# Fitting a helical minibinder to Enhancer of rudimentary homolog

The surface this binder covers on Enhancer of rudimentary homolog, from Chlorella desiccata, is built largely from beta strands. It offers aromatic and aliphatic side chains, with charged and polar groups alongside.

Target sequence: MAAKGGAQGAGNPPATNSHTIVLVQPTIDKYTRTFYDFGTLSEALAGICDLFENRLRELNRSSGLVELRYEVADLFRFVDSLPDLSMLILDPNSRQYKPFGKNFIKNQLFRHCQELRRE

Starting binder, 76 residues: SKKEEIMAIAKSLLEWAEKLLEETEIDDDVKSALKDIKGELENILEDLEEGGADEEKAAKLLEYILEALKGVFKQQ

Predicted starting complex, target first:
Amino acid sequence: MAAKGGAQGAGNPPATNSHTIVLVQPTIDKYTRTFYDFGTLSEALAGICDLFENRLRELNRSSGLVELRYEVADLFRFVDSLPDLSMLILDPNSRQYKPFGKNFIKNQLFRHCQELRRE
Amino acid sequence: SKKEEIMAIAKSLLEWAEKLLEETEIDDDVKSALKDIKGELENILEDLEEGGADEEKAAKLLEYILEALKGVFKQQ
């Protein structure tokens, strides 16, 4: 038997390490719908932040601004402005995905941004 | 064909998502995600009919959606 002991009680919560699918429609054009898969919830949240920052860079390019400056509220308005944004998060115990919408995602983004500020 | 198989699966998942939206008390946040899933399934069907779809990517997403609908169903 090769099932050597995993570190009981030492790992991250399963939700932070869960495979996560992001479903997004980034514009009003329904043909822009797509998905991205990430190895963890944290990576998925970073991916959403990247979508927002790329949007800001695009706007800054046309306006000539060079620095990205924004608050968490700007990120939340971005999320609310998307026609669709959802997550499918793997529950490792059931091996099923659990779907979550914008409210869950904004709460997770708030925590994610707080963690980045500590660095 | 693989295309026809993928379309049949997408149609079945779409019917299931619609049934879940009608028959259960579902948290508003989860309901919003189910509506997004429904939209994605409709988009897959349209792309496949027009011949422009990436069939492998579509099949992968259908697997994720199936497991998500199972998860919602089990919560009921």

Every structure and binding verdict here is computed rather than measured.

In the starting model, the binder's second helix runs past target Pro99, Phe100, Ser86 and Arg33, while its third helix lies against target Phe35, Ile21, Leu88 and Tyr97. Each mutant is made from the best design so far, the incumbent, and compared with it. Residues belong to the binder unless marked as the target's.

## Side chains of the second and third helices

Do Lys57 to Glu and Lys70 to Arg compromise binding?

Prediction: Yes, severely. Lys57 hydrogen-bonds to target Thr34 and rests on target Phe35, while Lys70 lies against target Gln96. The mutant cannot be placed reliably, so its contacts are unknown. The charge reversal is the more drastic edit, but either could be responsible.

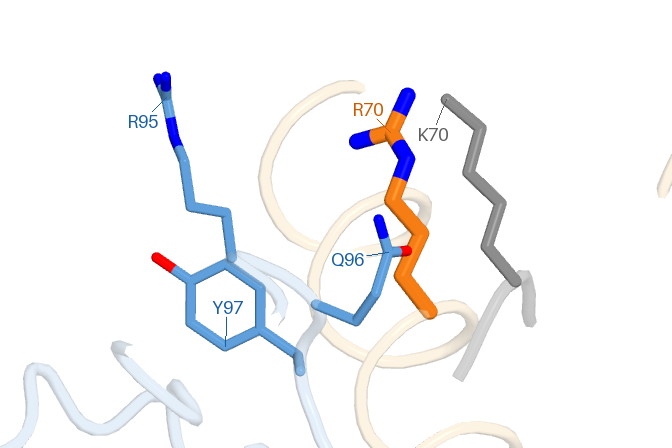
Lys70 to Arg overlaid on the incumbent's pose, with the old side chain gray, the new one orange, and target Arg95, Gln96 and Tyr97 blue. Only one of the repeated predictions is pictured each time, with dashes for its possible hydrogen bonds; the description keeps to bonds found in a majority of the models.

Would you expect Asp29 to Phe, Asp36 to Tyr and Glu40 to Asp to help the binder engage?

Prediction: No, they should greatly hinder it, and no dependable complex emerges. Asp29 hydrogen-bonds to the target backbone from Gly101 to Phe104, Asp36 bonds to target Leu85 and Ser86, and Glu40 meets target Arg33. Bulky rings probably cannot reproduce the aspartates' close polar contacts.

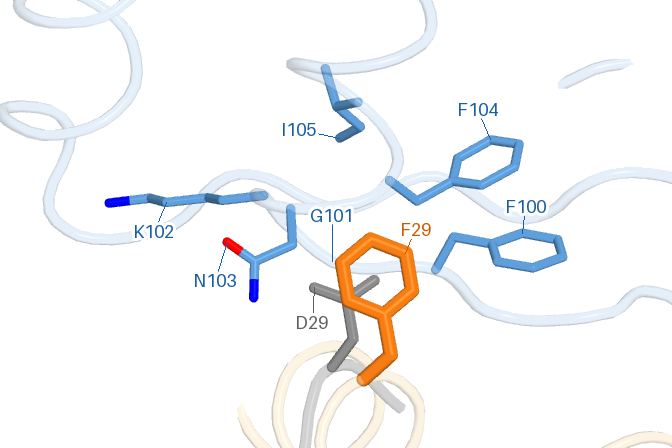
Asp29 to Phe, overlaid beside target Phe100 through Ile105.

Where does the mutant with Tyr64 to Ser and Ala68 to Ile land relative to the incumbent?

Prediction: Far below it, with its placement uncertain. Tyr64 nestles among target His19, Ile21, Phe35 and Tyr97, and Ala68 touches target Leu88. Serine would give up that broad ring surface, while isoleucine may crowd the space beside it.

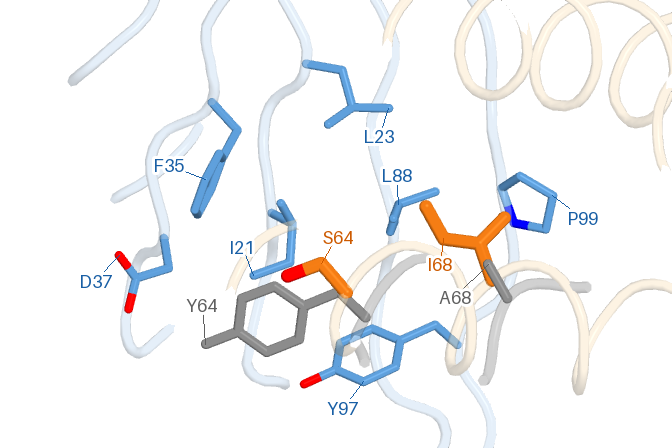
Tyr64 to Ser and Ala68 to Ile, overlaid near target Ile21, Phe35, Leu88 and Tyr97.

Weaker or stronger: the binder with Lys57 to Ala and Tyr64 to Phe?

Prediction: Much weaker, with no trustworthy bound model. Alanine cannot make the lysine's hydrogen bond to target Thr34, and phenylalanine keeps the ring but drops the hydroxyl. The pair does not reveal whether losing the hydroxyl alone matters.

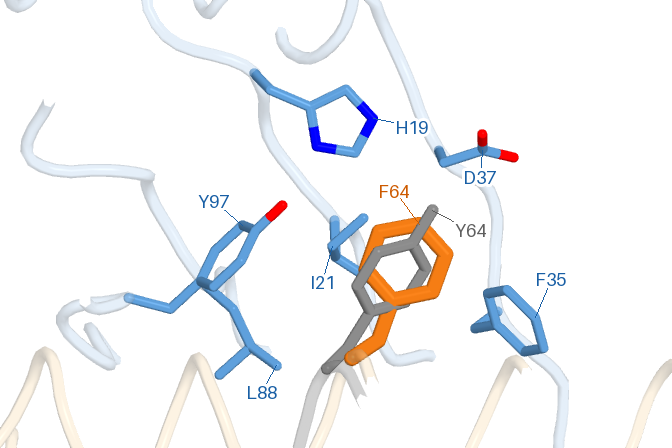
Tyr64 to Phe, overlaid near target His19, Ile21, Phe35, Asp37 and Tyr97.

What impact do Asp29 to Glu and Ala33 to Leu have on binding strength?

Prediction: It falls sharply, and the new contacts are unresolved. Glutamate keeps the charge but may overshoot the backbone around target Gly101. Ala33 sits against target Pro99 and Phe100, where leucine may not fit.

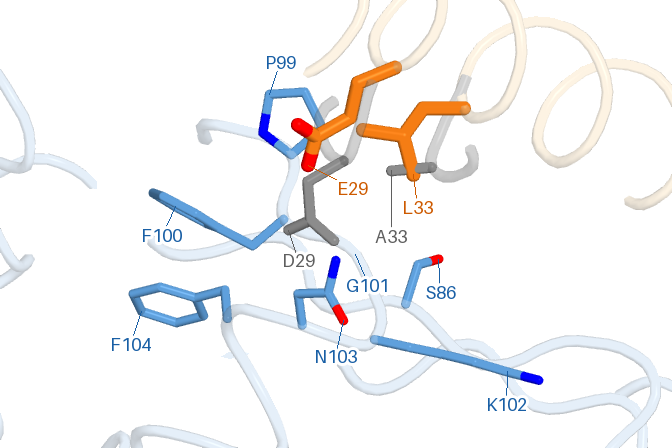
Asp29 to Glu and Ala33 to Leu beside target Pro99 through Phe104.

Are Lys60 to Phe and Gln75 to Lys worth making?

Prediction: Probably not; binding is expected to drop steeply. The mutant finds no convincing position. Phenylalanine cannot keep the salt bridge from Lys60 to target Asp37, plausibly the greater cost, since Gln75 only grazes target Lys98.

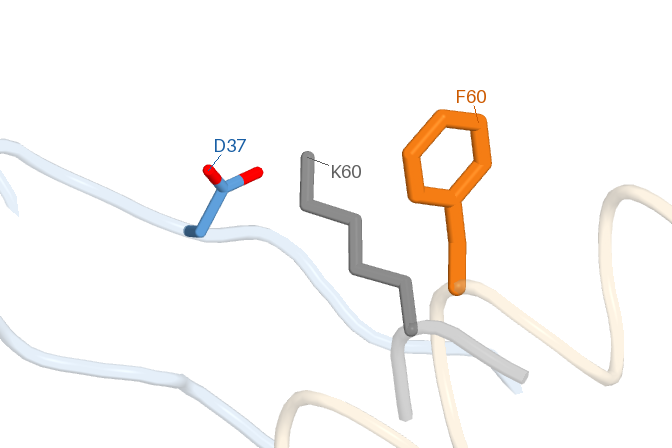
Lys60 to Phe, overlaid next to target Asp37.

Is binding compromised by Val30 to Tyr, Leu61 to Val and Lys70 to Val?

Prediction: Yes, badly, leaving no reliable interface to inspect. Val30 skims target Pro99, Leu61 presses on target Phe35, and Lys70 meets target Gln96. The new valines are shorter and less suited to a helix, so both reach and helix stability may suffer.

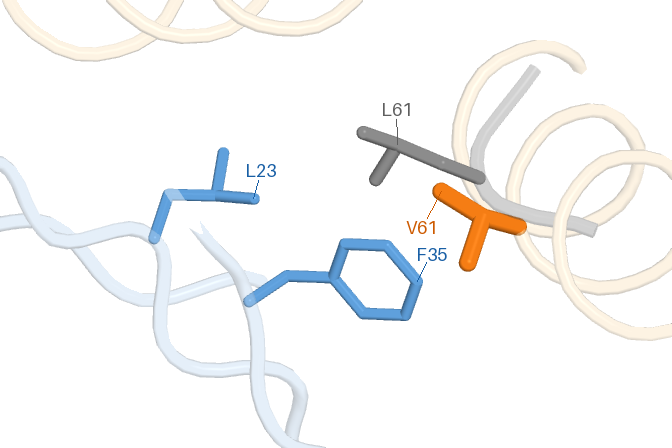
Leu61 to Val near target Leu23 and Phe35.

Should Asp36 to Glu, Lys60 to Glu and Lys70 to Met help engagement?

Prediction: No, they should hinder it greatly. The bound arrangement is uncertain, but Glu60 would face target Asp37 with a like charge where there was a salt bridge. Asp36 already lies near another acid, target Asp84, and lengthening it could disturb its hydrogen bonds without relieving the repulsion.

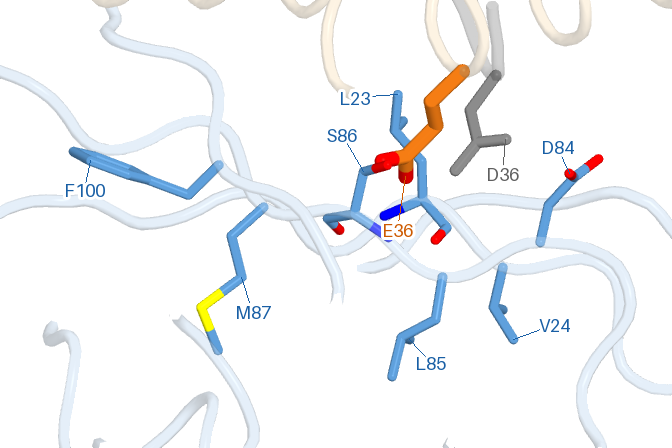
Asp36 to Glu, overlaid near target Asp84, Leu85 and Ser86.

## Around target Phe35, Tyr97 and Phe100

Where do Gly52 to Tyr and Lys57 to Arg put the binder relative to the incumbent?

Prediction: Far above it, and this mutant becomes the incumbent. Arg57 keeps the lysine's contacts with target Thr34 and Phe35 and adds a hydrogen bond to the latter's backbone. Arginine's broad, donor-rich tip suits exposed backbone on a strand. Tyr52, in a loop, has no persistent target contact in this model, so Arg57 is the likelier contributor, though neither edit is tested alone.

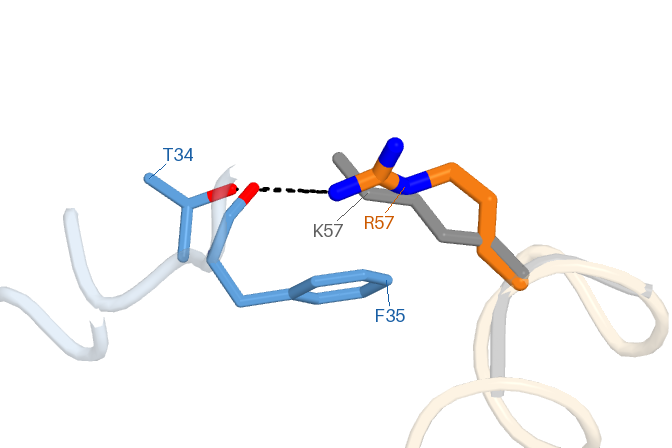
Lys57 to Arg beside target Thr34 and Phe35.

Is the binder weaker or stronger with Asp29 to Trp and Glu67 to Leu?

Prediction: Far weaker, with no settled placement. Tryptophan lacks the carboxylate that suits the backbone near target Gly101. Glu67 lies against target Tyr97 and shares a backbone hydrogen bond with it; whether leucine preserves either contact is unknown.

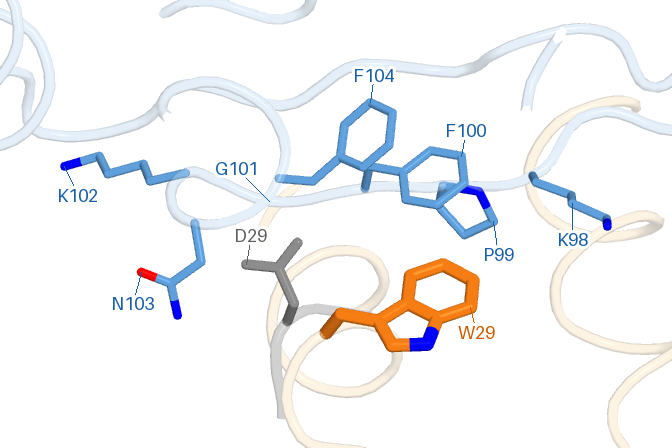
Asp29 to Trp, overlaid beside target Lys98 through Phe104.

How do Asp29 to Lys, Asn43 to Asp and Arg57 to Phe affect binding strength?

Prediction: It decreases greatly, and no credible complex is found. Asn43 touches target Arg33, so an acid there looks reasonable. Any benefit may be swamped by reversing the charge of Asp29 and removing the donors that Arg57 offers target Thr34 and Phe35.

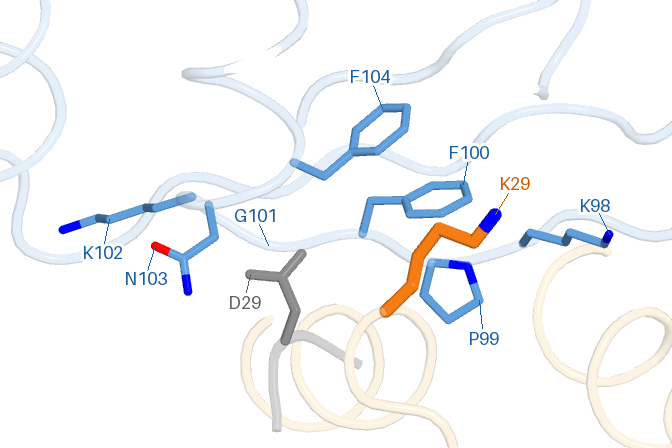
Asp29 to Lys, overlaid beside target Lys98 through Phe104.

Is it worth trying Ile37 to Phe with Glu67 to Gln?

Prediction: Probably not; a large loss of binding is expected. Ile37 only brushes target Leu23 and Leu88, yet light contact need not mean room for a ring. Glutamine removes the charge beside target Tyr97. With no dependable structure, the cause stays open.

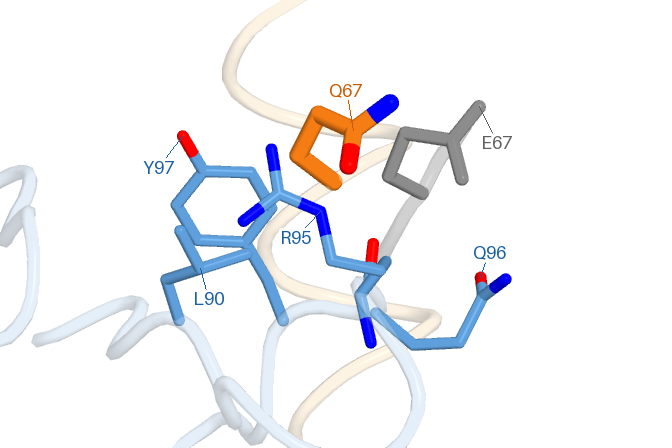
Glu67 to Gln, overlaid near target Arg95, Gln96 and Tyr97.

Would Ala33 to Ile and Asp36 to Gln compromise binding?

Prediction: Yes, heavily, and the mutant's position is unclear. Like leucine earlier, isoleucine adds bulk against target Pro99 and Phe100. Glutamine removes the like-charge pairing with target Asp84 but may be too long to keep the bonds to target Leu85 and Ser86.

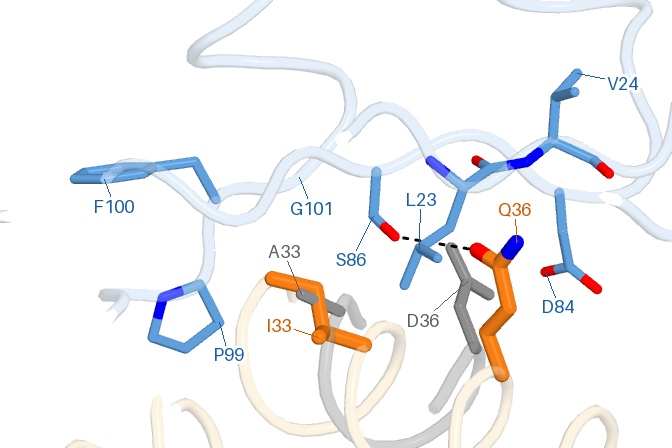
Ala33 to Ile and Asp36 to Gln near target Asp84, Ser86, Pro99 and Phe100.

Do you expect Asn43 to Thr, Arg57 to Trp and Ala68 to Trp to aid engagement?

Prediction: No, it should suffer greatly. The original residues meet target Arg33, Phe35 and Leu88 respectively; their replacements cannot be located with confidence. Tryptophan probably cannot match the hydrogen bonding of Arg57, and in place of Ala68 it may prop the helix away.

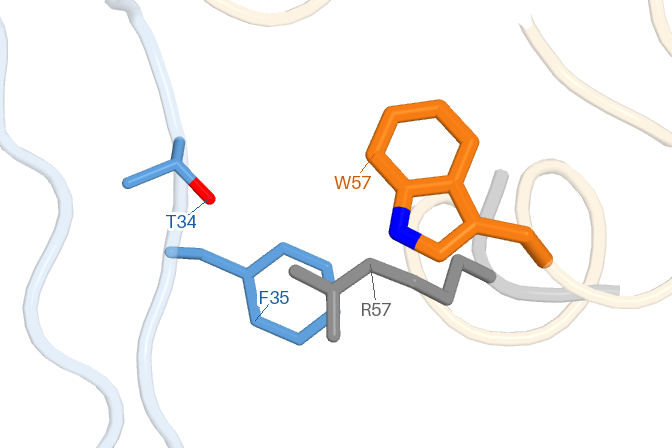
Arg57 to Trp, overlaid beside target Thr34 and Phe35.

Where does the mutant with Ile6 to Leu and Ala33 to Gly stand against the incumbent?

Prediction: Above it, so both edits carry forward. Position 6, in the first helix, has no lasting target contact before or after. Gly33 only skims target Pro99, Phe100 and Gly101, but its neighbors adjust: Val30 settles on target Pro99, and Asp29 trades its contacts with target Gly101 for packing against target Phe100 and Phe104. Removing a methyl group may let the helix sit closer, though Leu6 could contribute indirectly.

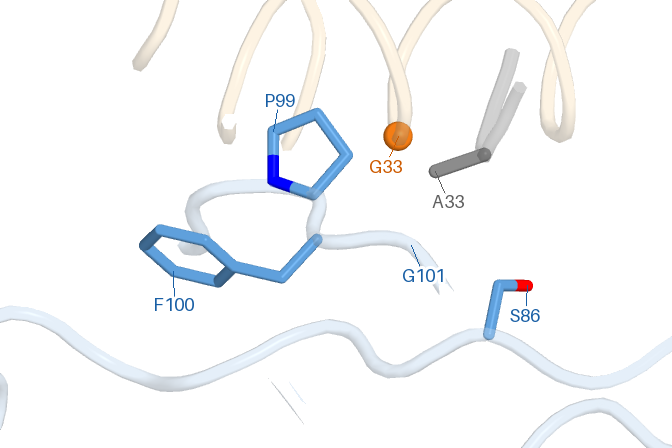
Ala33 to Gly near target Ser86, Pro99, Phe100 and Gly101.

## The margins of the interface

Weaker or stronger: the binder with Asp27 to Asn, Tyr52 to Phe and Lys74 to Leu?

Prediction: Much weaker. In this incumbent Tyr52 rests on target Tyr31, as does the phenylalanine that replaces it. Leu74 largely loses the lysine's contact with target Gln96, position 27 stays off the interface, and Arg57 regains a hydrogen bond to target Thr34. These small shifts do not explain so large a loss.

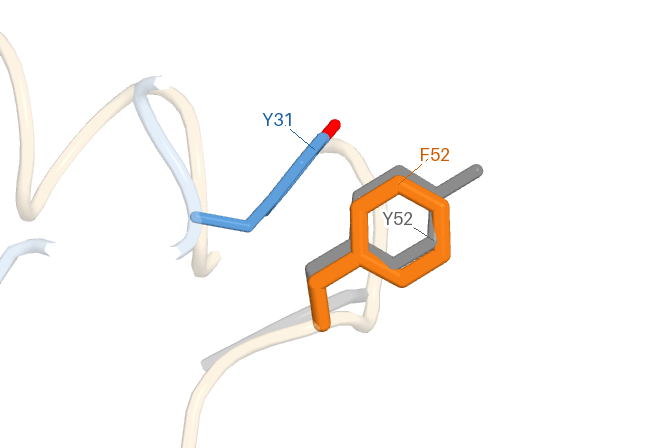
Tyr52 to Phe next to target Tyr31.

What do Glu22 to Ala, Glu67 to Asn and Lys70 to Glu do to binding strength?

Prediction: It increases, making this the incumbent. Glu67 by now simply leans on target Tyr97, whereas Asn67 lies against target Gln96 and Tyr97, hydrogen-bonding to the former and to the latter's backbone. A short amide that both donates and accepts seems well matched to this strand. Glu70 scarcely reaches target Gln96, Ala68 leaves target Leu88, and position 22 remains out of contact. Asn67 offers the clearest explanation, but the gain belongs to the set.

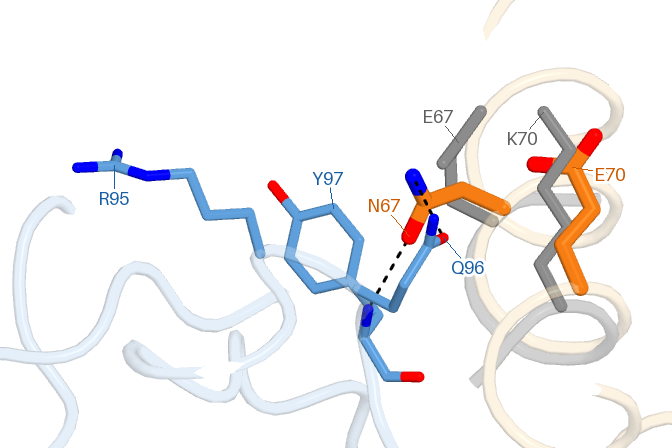
Glu67 to Asn and Lys70 to Glu beside target Arg95, Gln96 and Tyr97.

How about Asp29 to Gly with Gly39 to Ser: worth it?

Prediction: Probably not; computed binding falls a long way. Gly29 loses the aspartate's packing against target Phe100 and Phe104 and merely grazes target Pro99, while Val30 comes off target Phe100. Position 39 makes no stable contact either way. Ile37 and Glu46 gain packing on target Pro99 and Lys30 respectively, but Glu40 approaches the like charge of target Asp84. The helix appears to lose a support at one end.

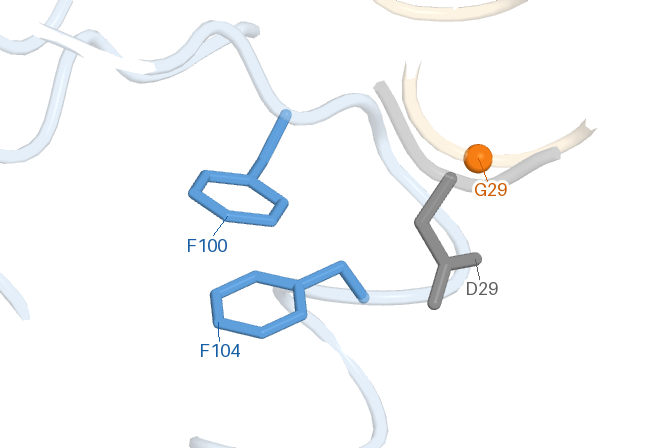
Asp29 to Gly near target Phe100 and Phe104.

Do Glu40 to Gln and Val72 to Leu compromise binding?

Prediction: No, it stays about the same, and the incumbent is retained. Position 40 touches target Leu23 before and after, and position 72 stays on target Pro99. These contacts seem to tolerate a lost charge and a little extra bulk, at least together.

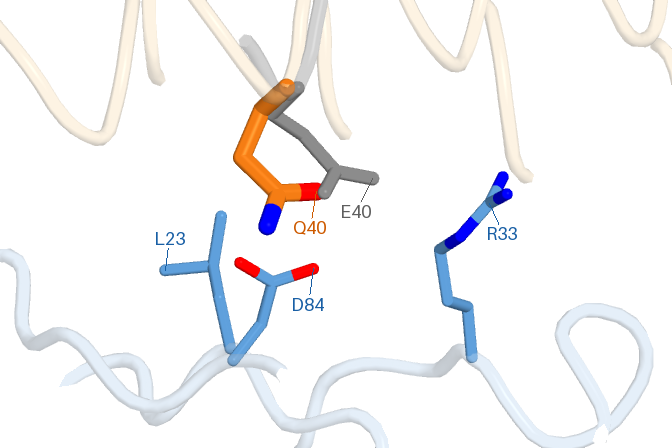
Glu40 to Gln near target Leu23, Arg33 and Asp84.

## The interface as a whole

The best design carries Ile6 to Leu, Glu22 to Ala, Ala33 to Gly, Gly52 to Tyr, Lys57 to Arg, Glu67 to Asn and Lys70 to Glu. It is predicted to bind far better than the start, with a confidently modelled interface.

Final binder: SKKEELMAIAKSLLEWAEKLLAETEIDDDVKSGLKDIKGELENILEDLEEGYADEERAAKLLEYILNALEGVFKQQ

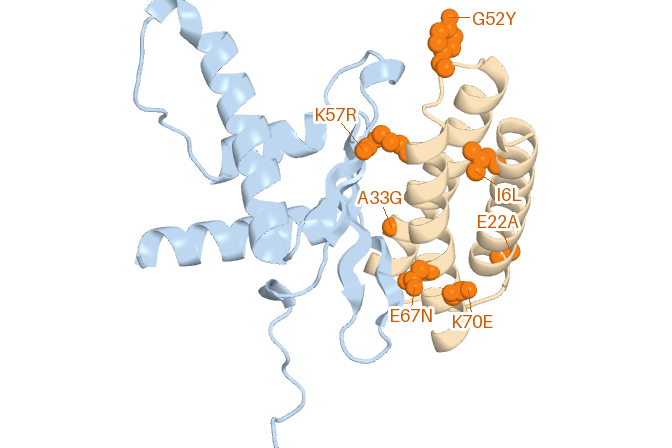
The final complex, with the target pale blue, the binder pale orange and side chains that differ from the start as orange spheres.

Because every mutant combines edits, preferences at single positions are inferences. On the third helix, the predictions favor nonpolar packing flanked by hydrogen bonds to the target's strands. Leu61 covers target Leu23 and Phe35, while Tyr64 spans target Ile21, Phe35 and Tyr97 and bonds to target Asp37. Around them, the favored side chains are arginine at 57 for target Thr34 and Phe35, a positive charge at 60 for target Asp37, and a short amide at 67 for target Gln96 and Tyr97.

On the second helix, they favor compact residues: Asp29 against target Phe100 and Phe104, Val30 on target Pro99, glycine at 33, Asp36 by target Ser86 and Ile37 on target Leu88. Farther along, the final model pairs Glu46 and Glu50 with target Lys30 and Asp47 with target Arg33, though no edit tests these salt bridges. Tyr52 adds a ring against target Tyr31.

The predictions argue against added bulk at 33 or 68, acids or aromatic rings at 57 or 60, and replacing Asp29, Asp36 or Tyr64, even with close relatives. Modest edits appear tolerated at 40 and 72.